The surface this binder covers is a strip of exposed hydrophobic side chains edged with acidic ones, spread over helices and loops. It belongs to a Hahella protein annotated as "polyketide synthase modules and related protein", and the sequence used here may be a single domain. All structures and binding outcomes below come from computation, not from experiment.

Target sequence: MKLEKEYIVSFILDRASELTKTSREQLIGDTALASIGVDSLYAVLICGRLEDHFGIEIEPILMFEHRTANEVADALLKMAQPV

Starting binder, a helical minibinder of 88 residues: SPEEEEKLRERLRRLREWLKRAIRRGENIELIREILSNFYERYARIPGISAAGIEAVARFLVENEDALDAFFDELIDVIIDDLRRRAA

Structure prediction before any mutation:
């Protein structure tokens, strides 16, 4: 599977929408995830879904260090593409 | 499912160990307090506690590693029970 930022962002937003029960249409890559109800548990759950779906190991703090799906996706791309 | 619950327990234990390491290094303390405050507020379920009280709990957990361990042990069980109830 090709690892692209837009796909990662969409994956994160889909999971956030499901967990918080917000309209997916209201969410964009720069939406502050905390503002829509992504709490500490939801951050852990989304991180787990990312690990499972993309087959990568993610530091537990990644979702907490970044405010938006765009920022998380950028961080994942830097980690997931070692030479 | 029991497999998904065990994965969540492991992820929460990994987070606890990360927090303990960061606290020992004095790194990310404000972020850690925010994480702990959020868990406590949403899942500890002490009615009537003030925002200042929640912040005081988070500071105590950062300052007392044994209390942090105990907090996470109880937190993990509360979260799993809550998810089971929501699924029912």
């Amino acid at each position: 599977m090709k690892l692209e930022k837009e796909y990662i962002v969409s994956f994160i937003l889909d999971r956030a929408s499901e967990l918080t029960k917000t309209s997916r249409e209201q969410l964009i890559g720069d939406t502050a995830l905390a503002s829509i109800g992504v709490d500490s548990l939801y951050a852990v759950l989304i991180c787990g879904r990312l690990e499972d779906h993309f087959g990568i190991e993610i530091e537990p703090i990644l979702m907490f260090e970044h405010r938006t799906a765009n920022e998380v996706a950028d961080a994942l791309l830097k980690m997931a593409q070692p030479v | 499912s029991p497999e998904e619950e065990e994965k969540l327990r492991e992820r929460l234990r990994r987070l606890r160990e990360w927090l303990k390491r960061a606290i020992r290094r004095g790194e990310n303390i404000e972020l850690i307090r925010e994480i702990l405050s959020n868990f406590y507020e949403r899942y500890a379920r002490i009615p009537g506690i003030s925002a200042a009280g929640i912040e005081a709990v988070a500071r105590f957990l950062v300052e007392n590693e044994d209390a942090l361990d105990a907090f996470f042990d109880e937190l993990i069980d509360v979260i799993i029970d809550d998810l089971r109830r929501r699924a029912a």

The binder's first two helices make most of the contacts. Its Leu8, Leu12, Leu15, Trp18, Leu31, Ile35 and Phe39 lie across the target's Leu41, Val44, Leu45, Pro60, Ile61 and Phe64. Around them, the binder's Lys7, Arg11, Arg14 and Arg42 form salt bridges with the target's Asp39, Glu51 and Asp52. Each candidate makes replacements in the baseline, the best design so far, and is compared with it.

The first candidate combines L12F in helix 1 with L31V and R42I in helix 2, and predicted affinity falls. Phe12 adds contact with the target's Leu41, but the shorter Val31 only grazes the target's Ile61 and Phe64, and Ile42 cannot form arginine's salt bridge to Asp39. The binder's Asn38 also loses its hydrogen bonds to the target's Ser40. These losses probably outweigh the gain, and the baseline stays.

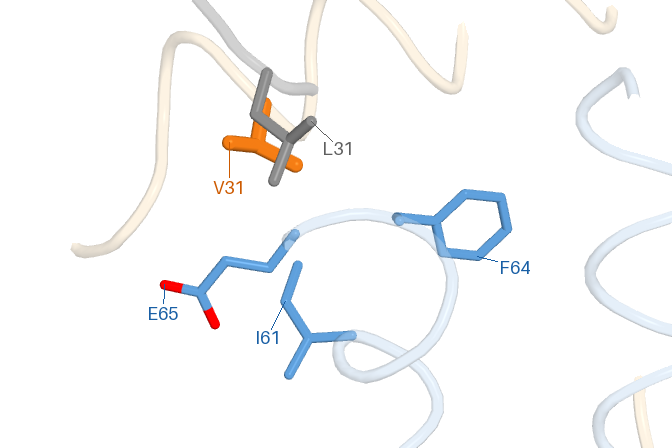
L31V beside the target's Ile61, Phe64 and Glu65, with the old side chain in gray, the new one in orange and target residues in blue. Dashes in these pictures mark polar contacts in a single prediction; a bond that most other predictions lack is treated as absent in the text.

With L15E in helix 1 and I35Q in helix 2, the design ranks far lower and has no reliable binding pose. The original leucine and isoleucine both rest against the target's Phe64, and Leu15 also meets Pro60. Polar groups are costly to bury against such nonpolar partners, which may explain the result.

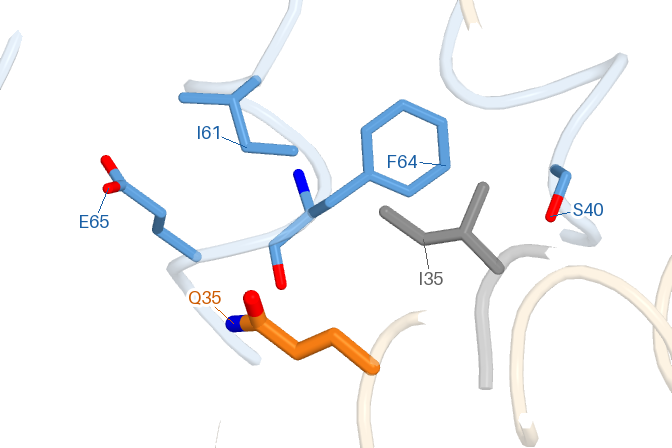
I35Q laid onto the baseline's pose, near the target's Ser40, Ile61, Phe64 and Glu65.

Next come L8F, L15A and L31F, and predicted affinity drops sharply. The model cannot place this binder with confidence. In the baseline, Leu8 covers the target's Leu41 and Leu45, while Leu15 and Leu31 flank its Phe64. All the new residues are nonpolar, so shape is the likely problem: alanine could leave a gap, and the rings could crowd their neighbours.

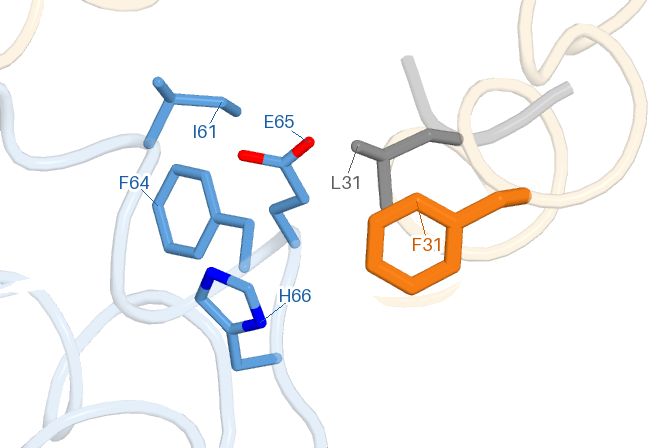
L31F with the target's Ile61, Phe64, Glu65 and His66.

Pairing N38Q in helix 2 with I49E in a loop leaves predicted affinity about the same. Glutamine preserves asparagine's amide and its hydrogen bonds to the target's Ser40, and binder position 49 stays clear of the target. The binder's Arg42 picks up contact with the target's Leu41, to no evident benefit. Neither replacement is kept.

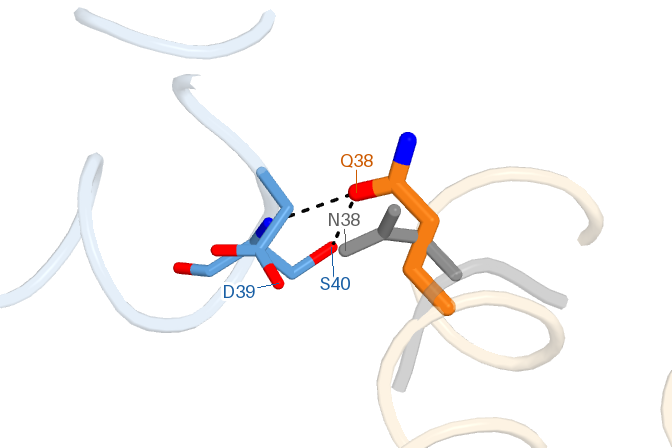
N38Q next to the target's Asp39 and Ser40.

E10R and E41R, in helices 1 and 2, come next, and predicted affinity rises. Neither position touches the target steadily, before or after. Elsewhere, the binder's Arg42 gains contact with the target's Leu41, while Arg11 leaves the target's Val44 and Asn38 loses a hydrogen bond. Those shifts offer no clear explanation, but a more positive binder may suit this acidic surface at longer range. This becomes the baseline.

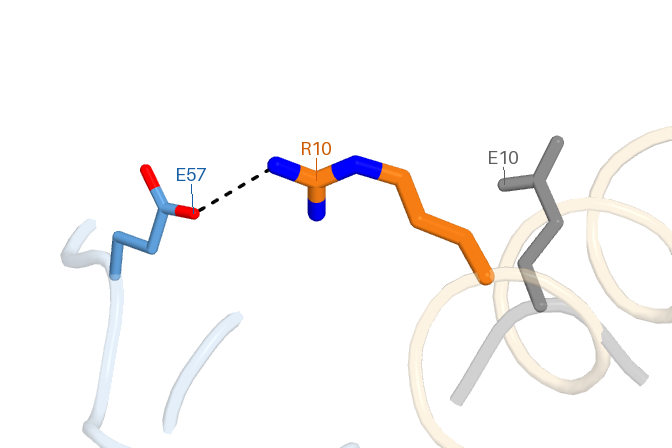
E10R and the target's Glu57.

A candidate carrying R16H in helix 1 and L83R in helix 4 ranks higher. Position 16 has no steady target contact in either form. Leu83 only brushed the target's Leu45, whereas Arg83 settles against it, plausibly using the long hydrocarbon stretch below its charged tip. That may account for the gain, though the pair is never separated. Both replacements carry forward.

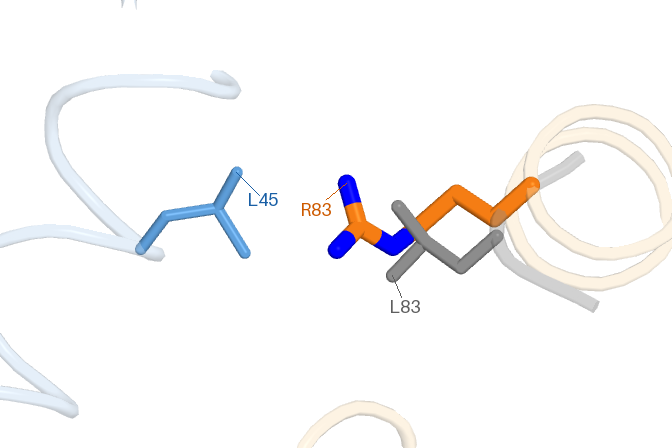
L83R beside the target's Leu45.

R33L and N38G, both in helix 2, make little difference to predicted affinity. Position 33 stays out of the interface. Glycine gives up Asn38's contact with the target's Asp39 and its hydrogen bond to the Ser40 backbone, and the binder's Tyr43 slips off the target's Leu41. These contacts appear dispensable, but the baseline is unchanged.

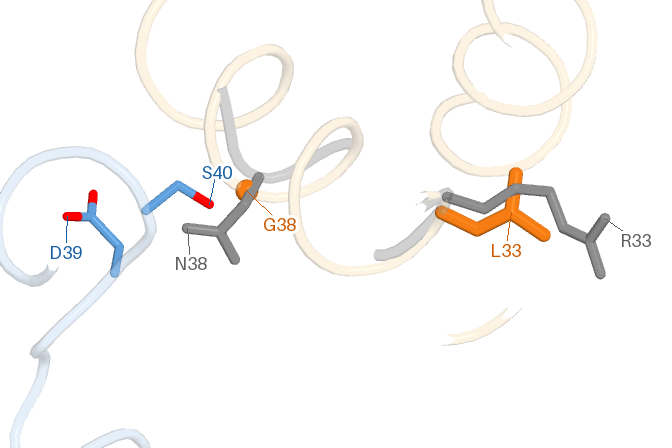
N38G and R33L, shown with the target's Asp39 and Ser40.

When R11V in helix 1 joins Y43I in helix 2, predicted affinity decreases. The baseline's Arg11 forms salt bridges with the target's Glu51 and Asp52 and a hydrogen bond to the Gly48 backbone. Valine trades these for nonpolar contact with Val44, Cys47 and Pro60, apparently a poor exchange. Ile43 also fails to reach the target's Leu41, and the binder's Arg83 moves from the target's Leu45 toward the like-charged Arg49.

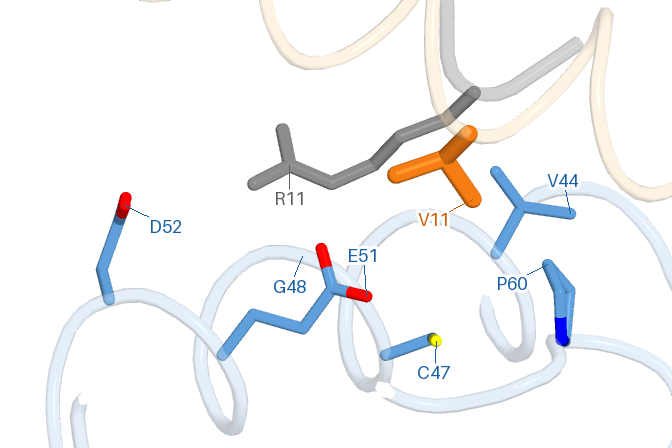
R11V among the target's Val44, Cys47, Gly48, Glu51, Asp52 and Pro60.

At the same positions, R11K and Y43F give a design that ranks lower. Phe43 keeps tyrosine's contact with the target's Leu41. Lys11 lies against the target's Val44 and Gly48, but arginine's salt bridges and backbone hydrogen bond are gone. Charge alone seems insufficient here: arginine's broad guanidinium group can engage several partners at once in a way lysine's amine cannot easily copy.

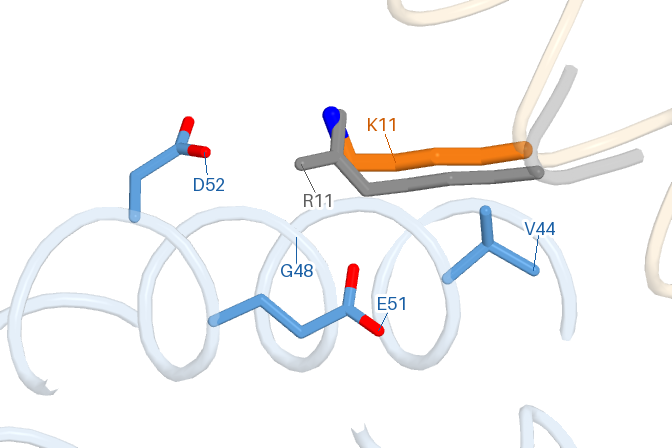
R11K facing the target's Val44, Gly48, Glu51 and Asp52.

The neighbouring helix 2 replacements N38K and F39Y send predicted affinity steeply down, and no convincing complex emerges. Asn38 sits by the target's Asp39 and Ser40, and Phe39 against Ser40 and Leu41. Since position 38 has tolerated glutamine and glycine, suspicion falls on burying tyrosine's hydroxyl, although lysine could also be responsible.

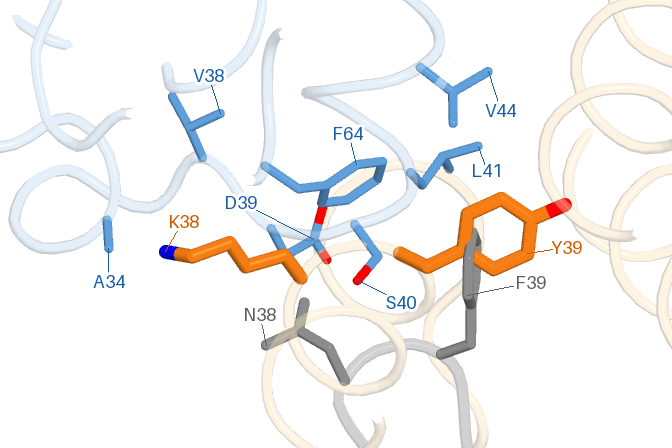
N38K and F39Y laid onto the baseline's pose, near the target's Asp39, Ser40, Leu41, Val44 and Phe64.

Combining L8Q, R11K and L31G produces a large fall in predicted affinity. The binding mode becomes uncertain, so only the old contacts can guide us. Glutamine puts a polar group where Leu8 met the target's Leu45, and lysine displaces the well-connected Arg11. Glycine removes the side chain covering the target's Ile61, Phe64 and Glu65, and may loosen helix 2 as well.

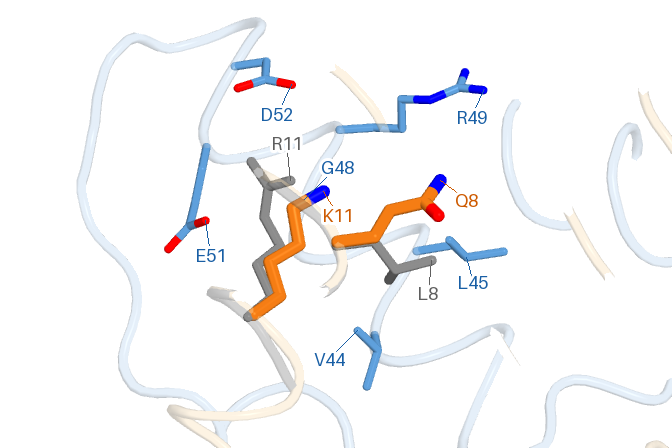
R11K and L8Q laid onto the baseline's pose, near the target's Val44, Leu45, Gly48, Glu51 and Asp52.

With W18Y in helix 1 and E30P and N38G in helix 2, predicted affinity increases. Tyrosine keeps tryptophan's contacts with the target's Pro60 and Ile61, and Gly38 only skims Ser40. Pro30 makes no steady target contact, but sits near the start of its helix, where proline is often comfortable. The binder's Arg14 gains a salt bridge to the target's Glu57, which may help, though it also appeared in lower-ranked candidates. No single replacement can take the credit, and all three enter the baseline.

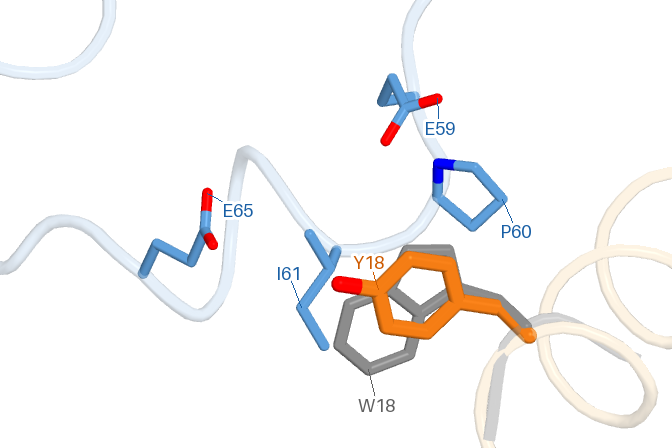
W18Y beside the target's Glu59, Pro60, Ile61 and Glu65.

Y18W, together with I32V in helix 2 and F72W in helix 4, ranks lower. The restored tryptophan touches the target's Ile61 but misses Pro60, while positions 32 and 72 remain outside the interface. The binder's Arg11 also loses its hydrogen bond to the target's Gly48, and Leu31 parts from Glu65. Tyrosine may fit better, or the other replacements may shift the helices.

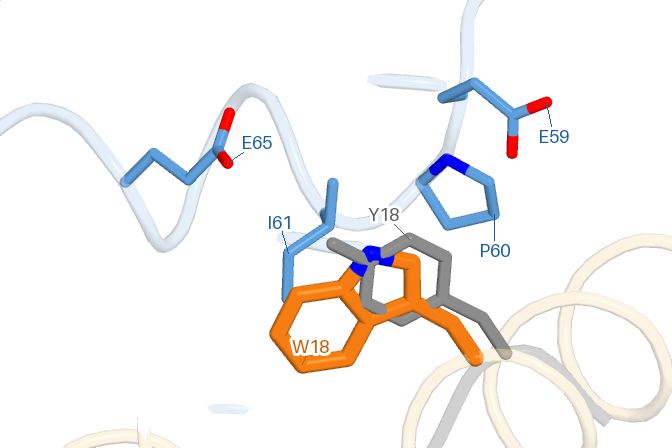
Y18W with the target's Glu59, Pro60, Ile61 and Glu65.

Predicted affinity holds roughly level with A51S in helix 3 and F72W. Neither binder position has steady contact with the target, before or after. This suggests that F72W was not the main cause of the previous decline. The baseline stands.

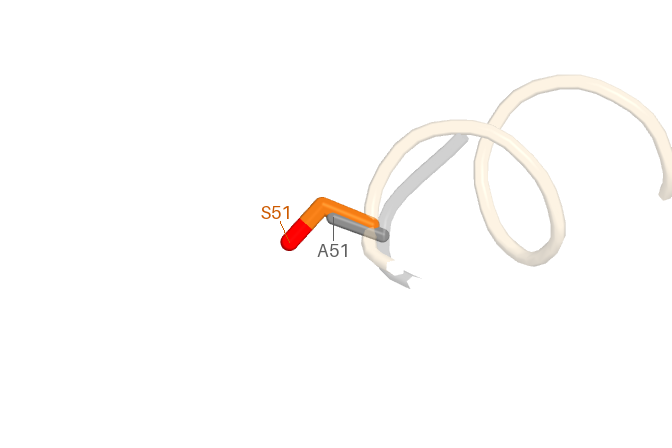
A51S, with no target residue close enough to be drawn.

Another candidate brings together L8F, F39E and R42K, and predicted affinity plunges, leaving no trustworthy pose. Glutamate places a charge where Phe39 covered the target's Leu41, close to the acidic Asp39, which makes it a strong suspect. Phe8 may also crowd the target's Leu45, and lysine may not reproduce Arg42's salt bridge to Asp39 and contacts with Leu41 and Tyr42.

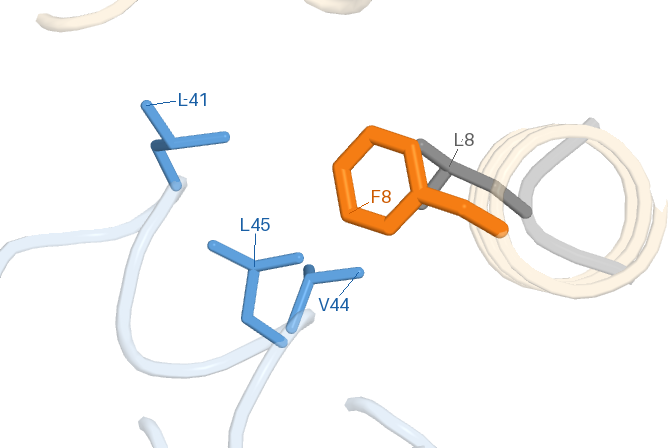
L8F near the target's Leu41, Val44 and Leu45.

E4K, R10I and R11K, all in helix 1, rank far lower. Lys4 removes a like-charge encounter with the target's Asp52, and Ile10 gives up a positive charge that had no steady partner. Lys11 reaches the target's Glu51, Val44 and Pro60, but loses arginine's links to Asp52 and Gly48, and the binder's Leu31 leaves the target's Ile61. Losing Arg11 again looks costly, though the contacts may not explain the whole drop.

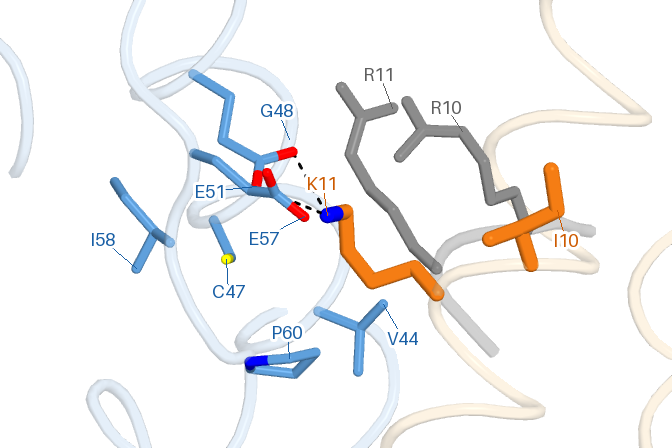
R11K and R10I, with the target's Val44, Gly48, Glu51, Glu57 and Pro60.

For L12E with L31Y, predicted affinity decreases greatly, and the model finds no dependable arrangement. Glutamate brings a charge to the spot where Leu12 touched the target's nonpolar Val44. Tyrosine may be too bulky for the space Leu31 fills beside the target's Ile61, Phe64 and Glu65.

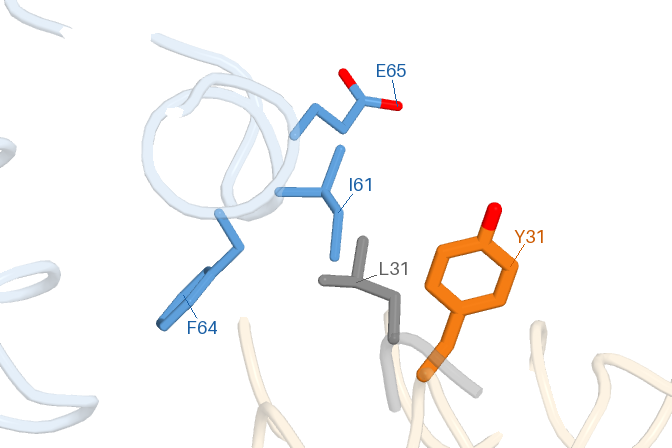
L31Y laid onto the baseline's pose, beside the target's Ile61, Phe64 and Glu65.

Y18L and R42E yield a design that ranks much lower, with its placement on the target unresolved. Leucine removes the ring that lay over the target's Pro60 and Ile61. Glutamate puts a negative charge where Arg42 paired with the target's Asp39, probably turning attraction into repulsion.

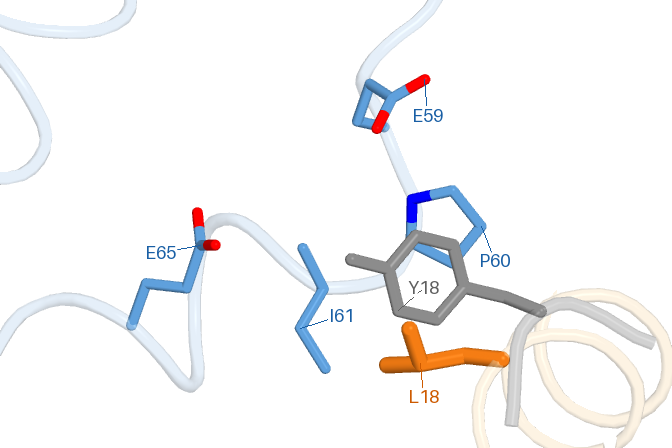
Y18L laid onto the baseline's pose, near the target's Glu59, Pro60, Ile61 and Glu65.

The best design overall carries E10R, R16H, W18Y, E30P, N38G, E41R and L83R. It ranks far higher than the starting binder, and its interface is predicted with confidence.

Final sequence: SPEEEEKLRRRLRRLHEYLKRAIRRGENIPLIREILSGFYRRYARIPGISAAGIEAVARFLVENEDALDAFFDELIDVIIDDRRRRAA

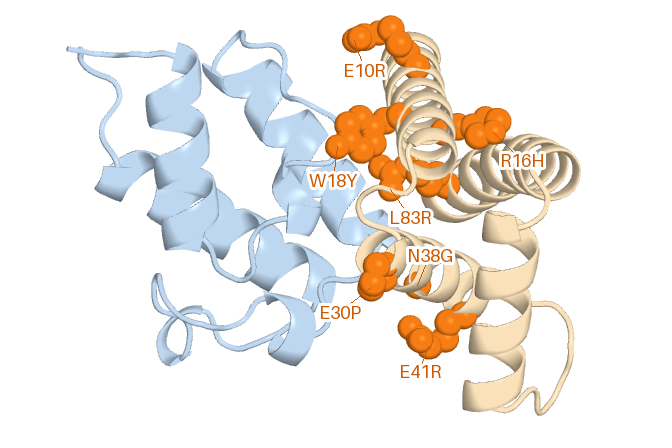
The final complex, with the target in pale blue, the binder in pale orange and side chains that differ from the start as orange spheres.

Because replacements always came in groups, the lessons for single positions are inferences. For the target's hydrophobic strip, the predictions favor closely fitted nonpolar side chains: leucine at binder positions 8, 12, 15 and 31, isoleucine at 35 and phenylalanine at 39. An aromatic residue at 18, tyrosine in the best design, covers the target's Pro60 and Ile61, while the binder's Ile79 and Arg83 extend the coverage over Leu41 and Leu45.

Along the acidic rim, the predictions favor positive charge, especially arginine. The binder's Arg11 engages the target's Glu51, Asp52 and Gly48 backbone, Arg14 reaches Glu51 and Glu57, Arg42 pairs with Asp39, and Lys7 adds a link to Asp52. Position 38 can do without its hydrogen bonds. The changes to avoid, on these predictions, are polar or charged groups in the hydrophobic centre, shrinking or enlarging its leucines, and giving up Arg11 or Arg42, even for lysine.